Reading the Interface Between a Minibinder and Cas6

Cas6 is an archaeal CRISPR-associated endoribonuclease, from a family that processes CRISPR RNA. The site in question combines exposed strands with neighbouring loops, and the binder is a helical protein of 94 residues. Every structure and binding effect described here is a computational prediction, not a measurement.

The target sequence: MRLLIRLRAEKNQCYDFLYHHKMQGFIYNLLRDSGYGKLHDKRGYKFFSFSNIFPIKDMEEGETANFIIASPDRSLVLSLKAALDDVDVMKIGEMSFDVVGVKELEIRLKRHLRLLTATPLIIRIPERNYERYGIPENERKARYVYWRPKYSFEAFVKQLTENLVKKFNEFYGTDVGINELFERFVFRRTTATNVVIGGRDHVMVGSMWEFIWHDIDGIRRKIIAFGMDTGFGERNSLGFGFVNSR

The starting binder: DDDDDDDDKLVERALKRSNDPNSLFNILSEAYTYGLLSPSNFSSYLSQFKKLSKEDQEKLIKMLREAAEELGDSDFYKALADALEEYVKKEYDS

Folding the sequences together gives this model.
């Protein structure tokens, strides 16, 4: 389930490009007095994702913007919606907004499906997959490497498939064994973002993609719809891996 | 009719308010990700870089080189790191 949050600029303001942690902080603050008040301390998948604030531009007072929060956990989404009713002003760094609307959106996917990444996908290839995915021996690090464009694009979608199926099985308590989710995948560009983890800087690498299916089957379509709510790849709770249908 | 000028000003204003290596790195990277960069933004970037301490300048160069390495010698991040490192060498080489 997704929430489309309509915003109105409270003042003349510049777009804040450093929104990832600030937006995450806002979302965790909305959940503070709910059954999800400890979600930020939990290890493992958080099962939510979010968009940037769009359009990306500086705003004059009274101009409108949008923000989307998504989760496969309907209770989490409804907790956010309820908390948003009490928000007069949403502050994201240098940006201040009135919340002027909150709308529930359900993902409904067609058989001919086209997806576009809205925020970067973060994919790490773990050490157990180096041989299977053909990672060059001189580039193999302990534990993992970030996927790079010089590696095969099939390695990217294989690891992304493993990520989505693992999240799906953990969330629903299932044991689905799908190993091929993607039909056609078009690489667009690479990205890099610095994140502070445990007091240390860590440059994360990501990528932007288009994914296309001629006729996606029922189970694969369910996994992809789940992925659009929880986020593709890693670091979804920082706003990475947000994906839209076209 | 001047939407491209708006993108230049958007990134320029964001850079001008940045005073640390994490902010400068991420503003540039986000603008690059969404196709918002123009040649004029690099002048603004250098201006803010010059205001950083030597330690913070070196930290930013390290972030740019790490991004280039992780992306497999990306010309964008490598070229920027080379240019900034050259500035540091000239500034502190006496």
């Amino acid at each position: 389930m997704r929430l489309l949050i309509r915003l109105r600029a409270e003042k003349n303001q510049c777009y804040d490009f450093l929104y990832h942690h600030k937006m995450q902080g806002f979302i965790y603050n909305l959940l503070r007095d709910s059954g999800y008040g400890k979600l930020h301390d939990k290890r493992g998948y958080k099962f939510f994702s979010f968009s940037n604030i769009f359009p990306i531009k500086d705003m004059e007072e009274g101009e409108t913007a949008n923000f989307i929060i998504a989760s496969p956990d309907r209770s989490l989404v409804l907790s956010l919606k309820a908390a948003l009713d009490d928000v007069d002003v949403m502050k994201i760094g240098e940006m201040s907004f009135d919340v002027v609307g909150v709308k529930e959106l359900e993902i409904r996917l067609k058989r001919h499906l086209r997806l576009l990444t809205a925020t970067p996908l973060i994919i790490r290839i773990p050490e157990r997959n180096y041989e299977r995915y053909g990672i060059p021996e001189n580039e193999r690090k302990a534990r993992y490497v970030y996927w790079r464009p010089k590696y095969s694009f099939e390695a990217f979608v294989k690891q992304l498939t493993e990520n989505l199926v693992k999240k799906f099985n953990e969330f629903y308590g299932t044991d689905v064994g799908i190993n091929e989710l993607f039909e056609r995948f078009v690489f667009r560009r690479t990205t890099a973002t610095n994140v502070v983890i445990g007091g240390r800087d860590h440059v994360m690498v990501g990528s932007m993609w288009e994914f296309i299916w001629h006729d996606i089957d029922g189970i694969r379509r369910k996994i992809i719809a789940f992925g659009m709510d929880t986020g593709f790849g890693e670091r979804n709770s920082l706003g990475f891996g947000f994906v839209n249908s076209r | 009719d001047d939407d491209d000028d708006d993108d230049d000003k958007l990134v320029e204003r964001a850079l001008k308010r940045s005073n640390d290596p994490n902010s400068l790195f991420n503003i540039l990277s986000e603008a690059y990700t969404y196709g918002l960069l123009s040649p004029s933004n690099f002048s603004s970037y250098l201006s803010q870089f010059k205001k950083l301490s030597k330690e913070d300048q070196e930290k930013l160069i390290k972030m740019l080189r790490e991004a280039a390495e992780e992306l497999g010698d990306s010309d964008f991040y490598k070229a920027l790191a080379d240019a900034l490192e050259e500035y540091v060498k000239k500034e502190y080489d006496s």

At the outset, the binder's first two helices meet the target loops bearing F17 and I56. Its second and fourth helices lie against the target strands bearing R189 to N194, V203 and V205. All substitutions are in the binder, and each mutant is made from, and compared with, the current lead, the best design so far.

What should E70L do to target engagement? It probably strengthens it. In the fourth helix, binder E70 forms a salt bridge with target K141 and rests on V205. Leucine gives up the bridge, keeps a backbone hydrogen bond to target R148, and covers both V203 and V205. These valines seem to suit a hydrocarbon neighbour better than a charged one. The mutant becomes the current lead.

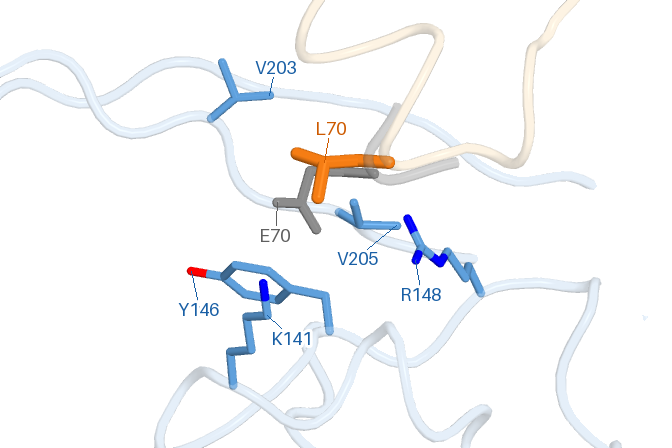
E70L near target K141, R148, V203 and V205, with the old side chain gray, the new one orange and target residues blue. In every panel, a dashed line is a polar contact in that particular model; a bond that most other predictions lack is treated as absent in the text.

Is L71S at least as good as the current lead? Yes, it is predicted to match it. Binder L71 lies against target T190, T191 and V205, and serine still reaches T190 and V205. A large hydrophobic side chain appears dispensable here, but with nothing gained, leucine stays.

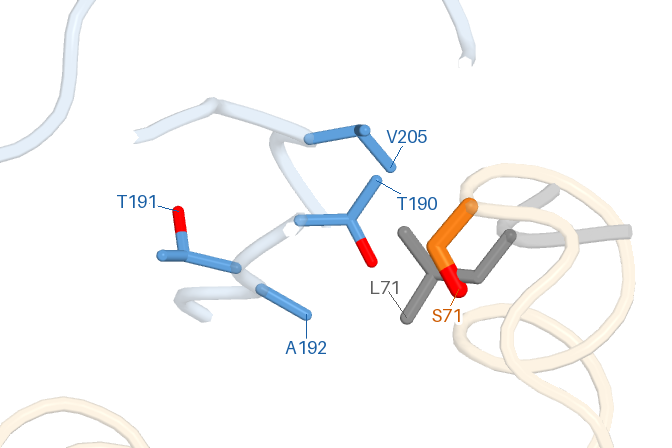
L71S beside target T190, T191 and V205.

True or false: E30F strengthens binding? True, predicted binding improves. In the second helix, binder E30 touches target F17 and hydrogen-bonds to H20. Phenylalanine loses that bond but nestles among target Y15, F17, H20, N52 and I56. A ring plausibly fits this largely aromatic and hydrophobic patch better than a carboxylate, which is costly to bury. E30F is carried forward.

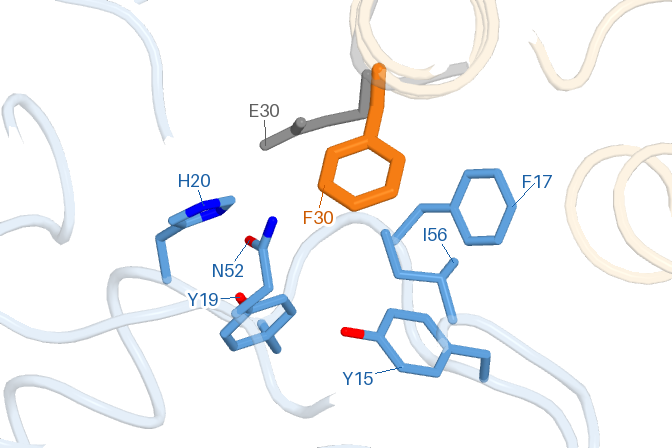
E30F among target Y15, F17, H20, N52 and I56.

Would T33S outcompete the current lead? No, it would be expected to lose by a wide margin. Binder T33, further along the second helix, sits against target T191 and M208. Serine keeps T191 and a backbone hydrogen bond to target R189, but no longer reaches M208, and binder F30 slips off target H20. Threonine's methyl group may help seat the helix, although these small shifts hardly explain so large a loss.

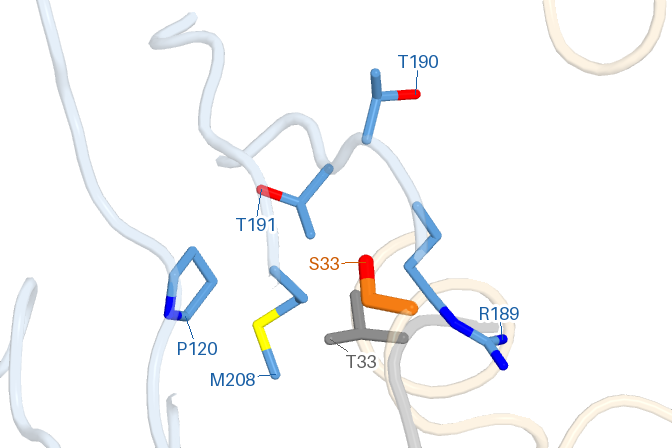
T33S near target R189, T191 and M208.

Does Y32F make this a weaker binder? No, the two look equivalent in the prediction. Removing the hydroxyl from binder Y32 costs its packing against target R189, but the backbone hydrogen bond to that arginine survives. The hydroxyl seems to add little, and the current lead stands.

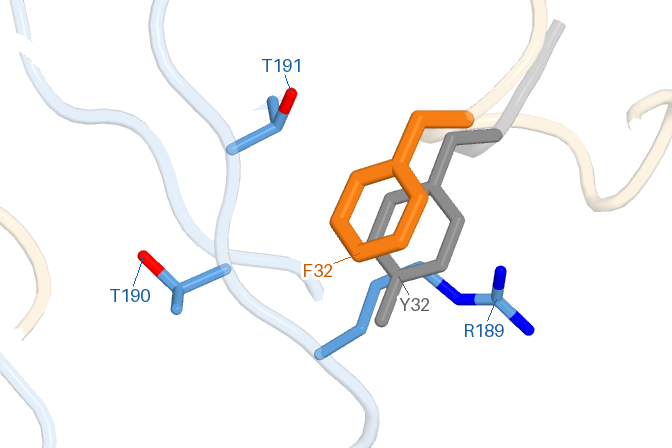
Y32F beside target R189, T190 and T191.

Does N22S+S23A enhance binding? No, it reduces predicted binding. At the start of the second helix, binder N22 hydrogen-bonds to target N194, whereas serine only grazes D201. Binder position 23 loses its faint contact with target L18, and the first helix loses a salt bridge to target E94. The missing polar contacts may matter, but neither substitution can be blamed alone.

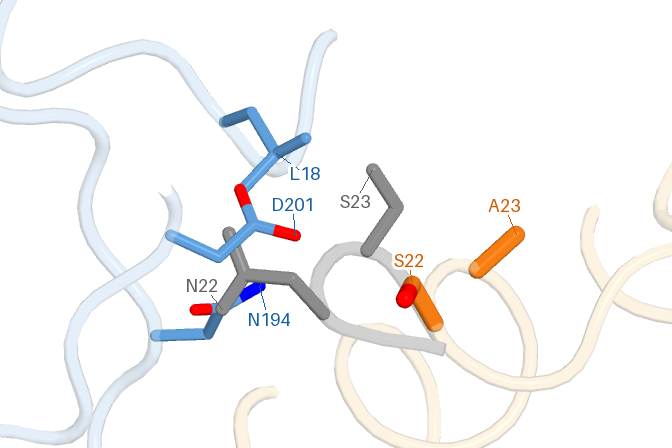
N22S+S23A near target L18, N194 and D201.

What follows from S23A+N41F? Probably much weaker engagement. Binder A23 brushes target L18 just as serine does, and position 41, in the third helix, makes no lasting target contact either way. Elsewhere, binder I27 leaves target L18 and binder F30 leaves target H20. The contacts of the substituted residues do not account for the drop.

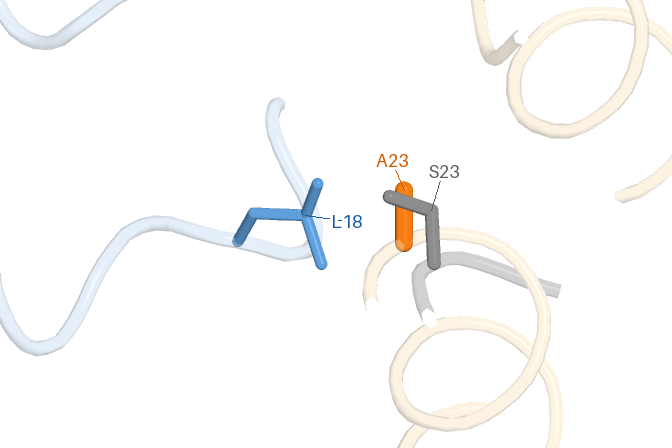
S23A beside target L18.

Does L71I clear the bar set by the current lead? Yes, it draws level in the prediction. Isoleucine meets the same target residues as leucine: T190, T191 and V205. New hydrogen bonds nearby bring no overall benefit, so leucine stays. Like the serine result, this suggests a tolerant position.

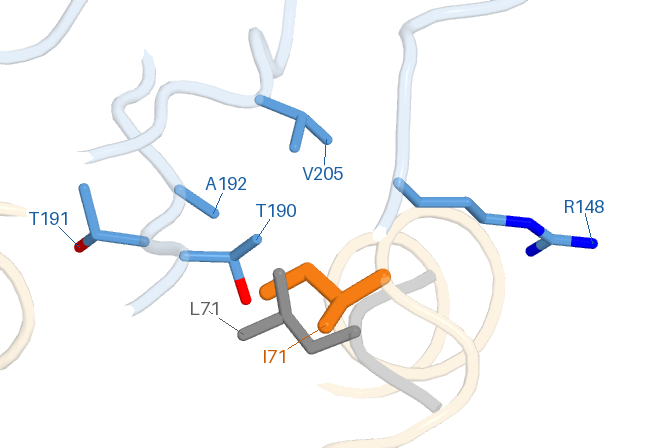
L71I beside target T190, T191 and V205.

True or false: N19K+T33S+G35N tightens binding? False; computed binding is far weaker. Binder loop positions 19 and 35 have little or no target contact before or after. Binder S33 again misses target M208, and both it and Y32 lose their backbone hydrogen bonds to target R189. Since T33S alone causes a large loss, it is the likeliest cause, leaving the other two effects unknown.

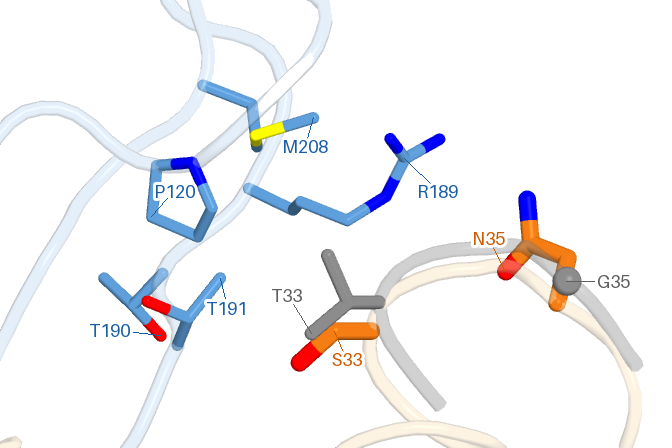
T33S and G35N near target R189, T191 and M208.

Would S23A+I27V beat the current lead to the target? No, it would plausibly lose. Binder I27, in the second helix, spans target F17 and L18, while the shorter valine reaches only F17. Binder A23 also drifts from target L18. Thinner coverage of this hydrophobic loop is a reasonable explanation, though the two effects cannot be separated.

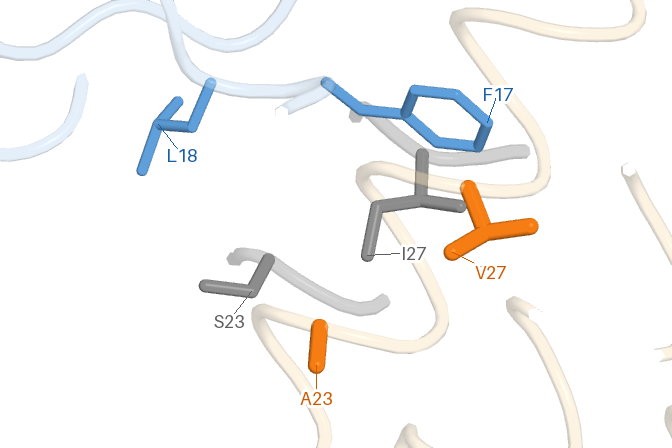
S23A+I27V beside target F17 and L18.

Might L36V+L70I+L71F weaken the binder? Yes, the predicted weakening is large. Shortening binder loop residue L36 removes its contact with target F17. Binder I70 trades target V203 for Y146, and binder F71 trades target T191 for A192. Lost hydrophobic contacts or an awkwardly bulky ring could contribute, but no single substitution is isolated.

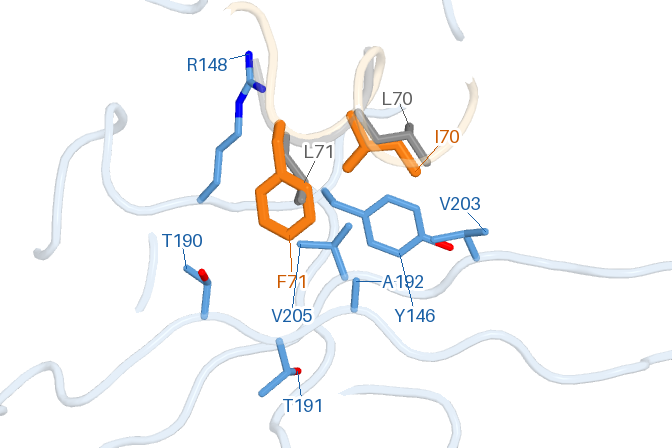
L70I and L71F near target Y146, A192, V203 and V205, with the old binder laid onto the new pose.

Does N22T+E66S improve binding? No, computed binding falls. Threonine at binder position 22 lacks asparagine's hydrogen bond to target N194 and only skims that residue. In the fourth helix, binder E66 leans on target V203, and serine loses touch with it. Either loss could matter, and the current lead stays.

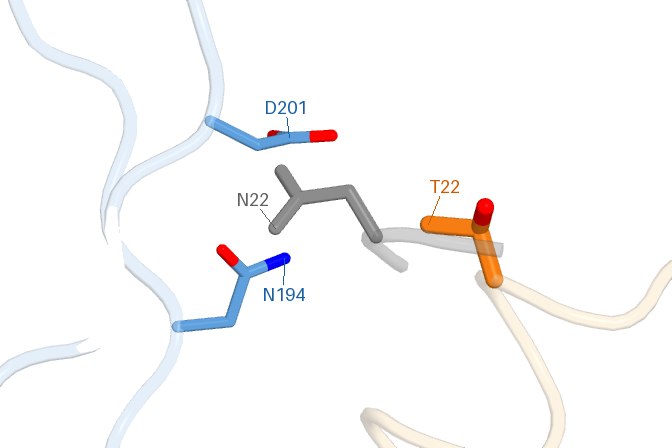
N22T near target N194 and D201.

What would you expect from N22S+Y32F+M63I? Probably stronger engagement. This time binder S22 preserves the hydrogen bond to target N194, and binder F32 keeps its backbone bond to target R189. In the fourth helix, binder M63 rests on target N194, while isoleucine reaches D201 as well. Its branched shape may fit more snugly, and Y32F alone is neutral, but the credit belongs to the combination. Binder T33 loses target M208 here, so that contact alone is unlikely to explain the value of threonine. All three substitutions enter the current lead.

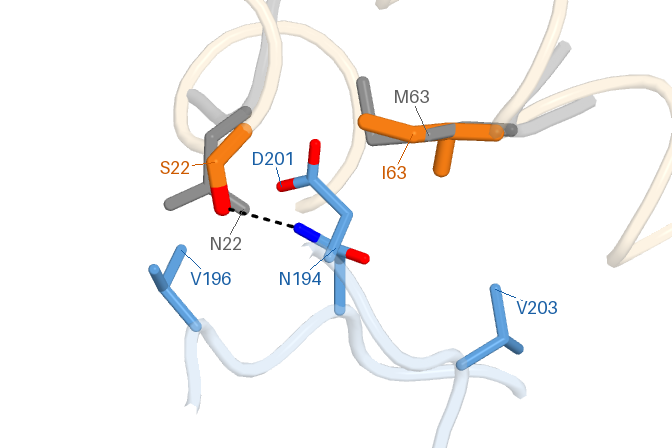
N22S and M63I near target N194, V196, D201 and V203.

Can S29G hold its own against the current lead? No, it is predicted to fall far short. Binder S29, midway along the second helix, hydrogen-bonds to the backbone of target A192, and glycine makes only a glancing contact. Exposed strand backbone benefits from a polar partner, and glycine also tends to destabilize helices. Both may contribute, although the L71S mutant loses the same bond without penalty.

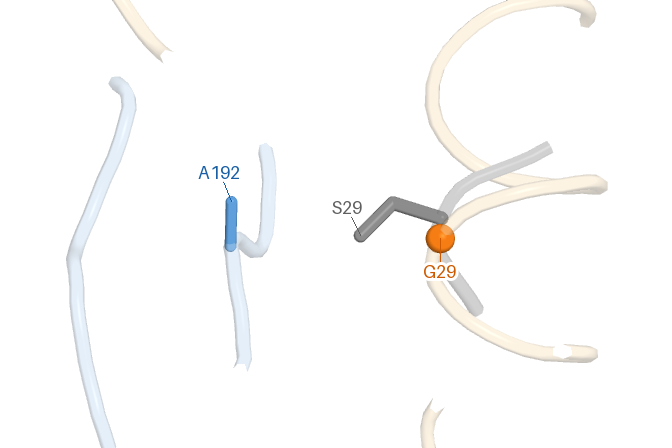
S29G beside target A192.

True or false: E66I strengthens the interaction? False; modelled binding is essentially unchanged. Isoleucine lies against target V203 just as binder E66 does. Glutamate's carbon chain may already supply the useful contact, so it stays.

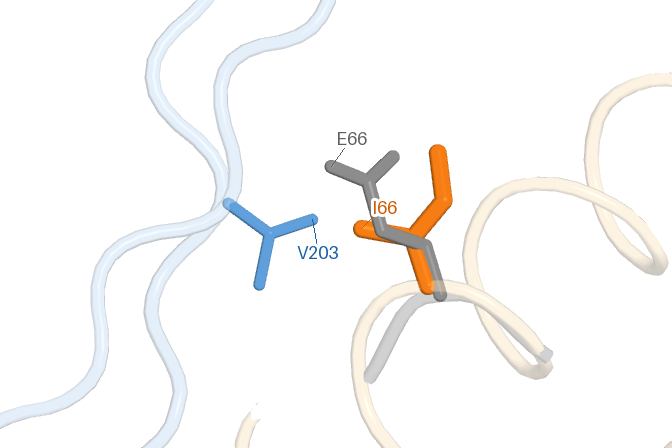
E66I beside target V203, with the old binder laid onto the new pose.

Would N19K+S23A outcompete the current lead? Yes, plausibly it would. Binder position 19 remains without steady target contact, but A23 now settles against target L18. Binder S22 also meets L18 and switches its hydrogen bond from target N194 to D201, while binder R17 gains a salt bridge to target D58. Alanine suits both a helix and a leucine neighbour, yet S23A also appears in three losing mutants and N19K in one. The benefit may depend on this pairing or on the substitutions now around it. Both are kept.

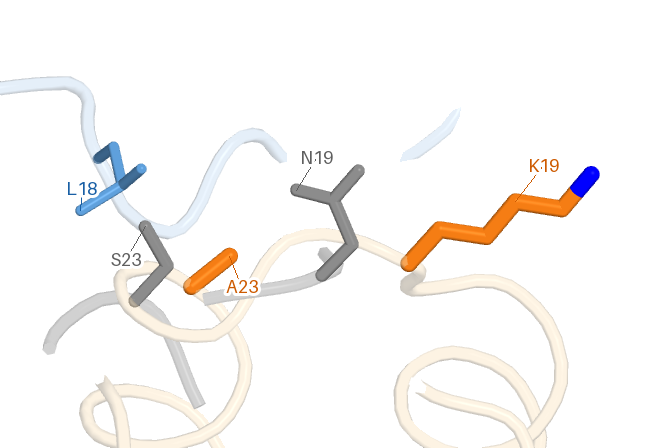
N19K+S23A, shown with target L18.

This mutant is the best overall. It carries N19K+N22S+S23A+E30F+Y32F+M63I+E70L and is predicted to bind far better than the start, with a confidently modelled interface.

The final binder: DDDDDDDDKLVERALKRSKDPSALFNILSFAFTYGLLSPSNFSSYLSQFKKLSKEDQEKLIKILREAAELLGDSDFYKALADALEEYVKKEYDS

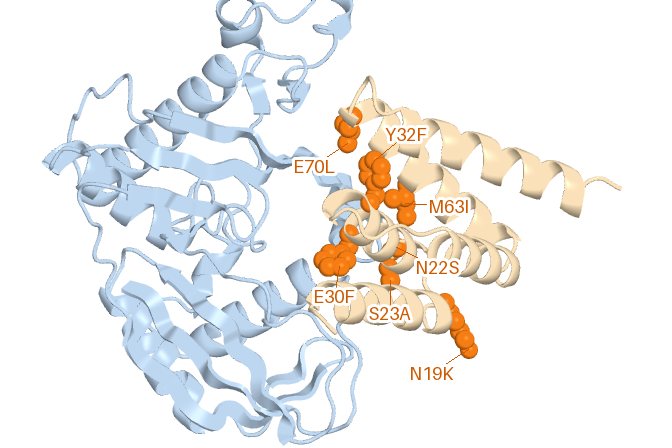
The final complex, with the target pale blue, the binder pale orange and side chains that differ from the start as orange spheres.

What, then, does this target want? The predictions favor hydrophobic cover on two patches: an aromatic ring at binder position 30 against target F17 and I56, and leucine at binder position 70 over target V203 and V205. Binder L10, A14 and I27 add cover around target F17. Between the patches, the predictions favor keeping serine at binder position 29, facing the backbone of target A192, and threonine at 33, beside target R189.

Binder S22, A23 and I63 are favored near target L18, N194 and D201, but only as parts of combinations. Binder R13, R17 and K59 supply modelled salt bridges to target D58 and D201, though their worth is untested. There is room for variation at binder positions 32 (tyrosine or phenylalanine), 66 (glutamate or isoleucine) and 71 (leucine, isoleucine or serine). The predictions argue against glutamate at 30 or 70, glycine at 29 and serine at 33, and, less directly, against shortening the hydrophobic side chains at 27 and 36.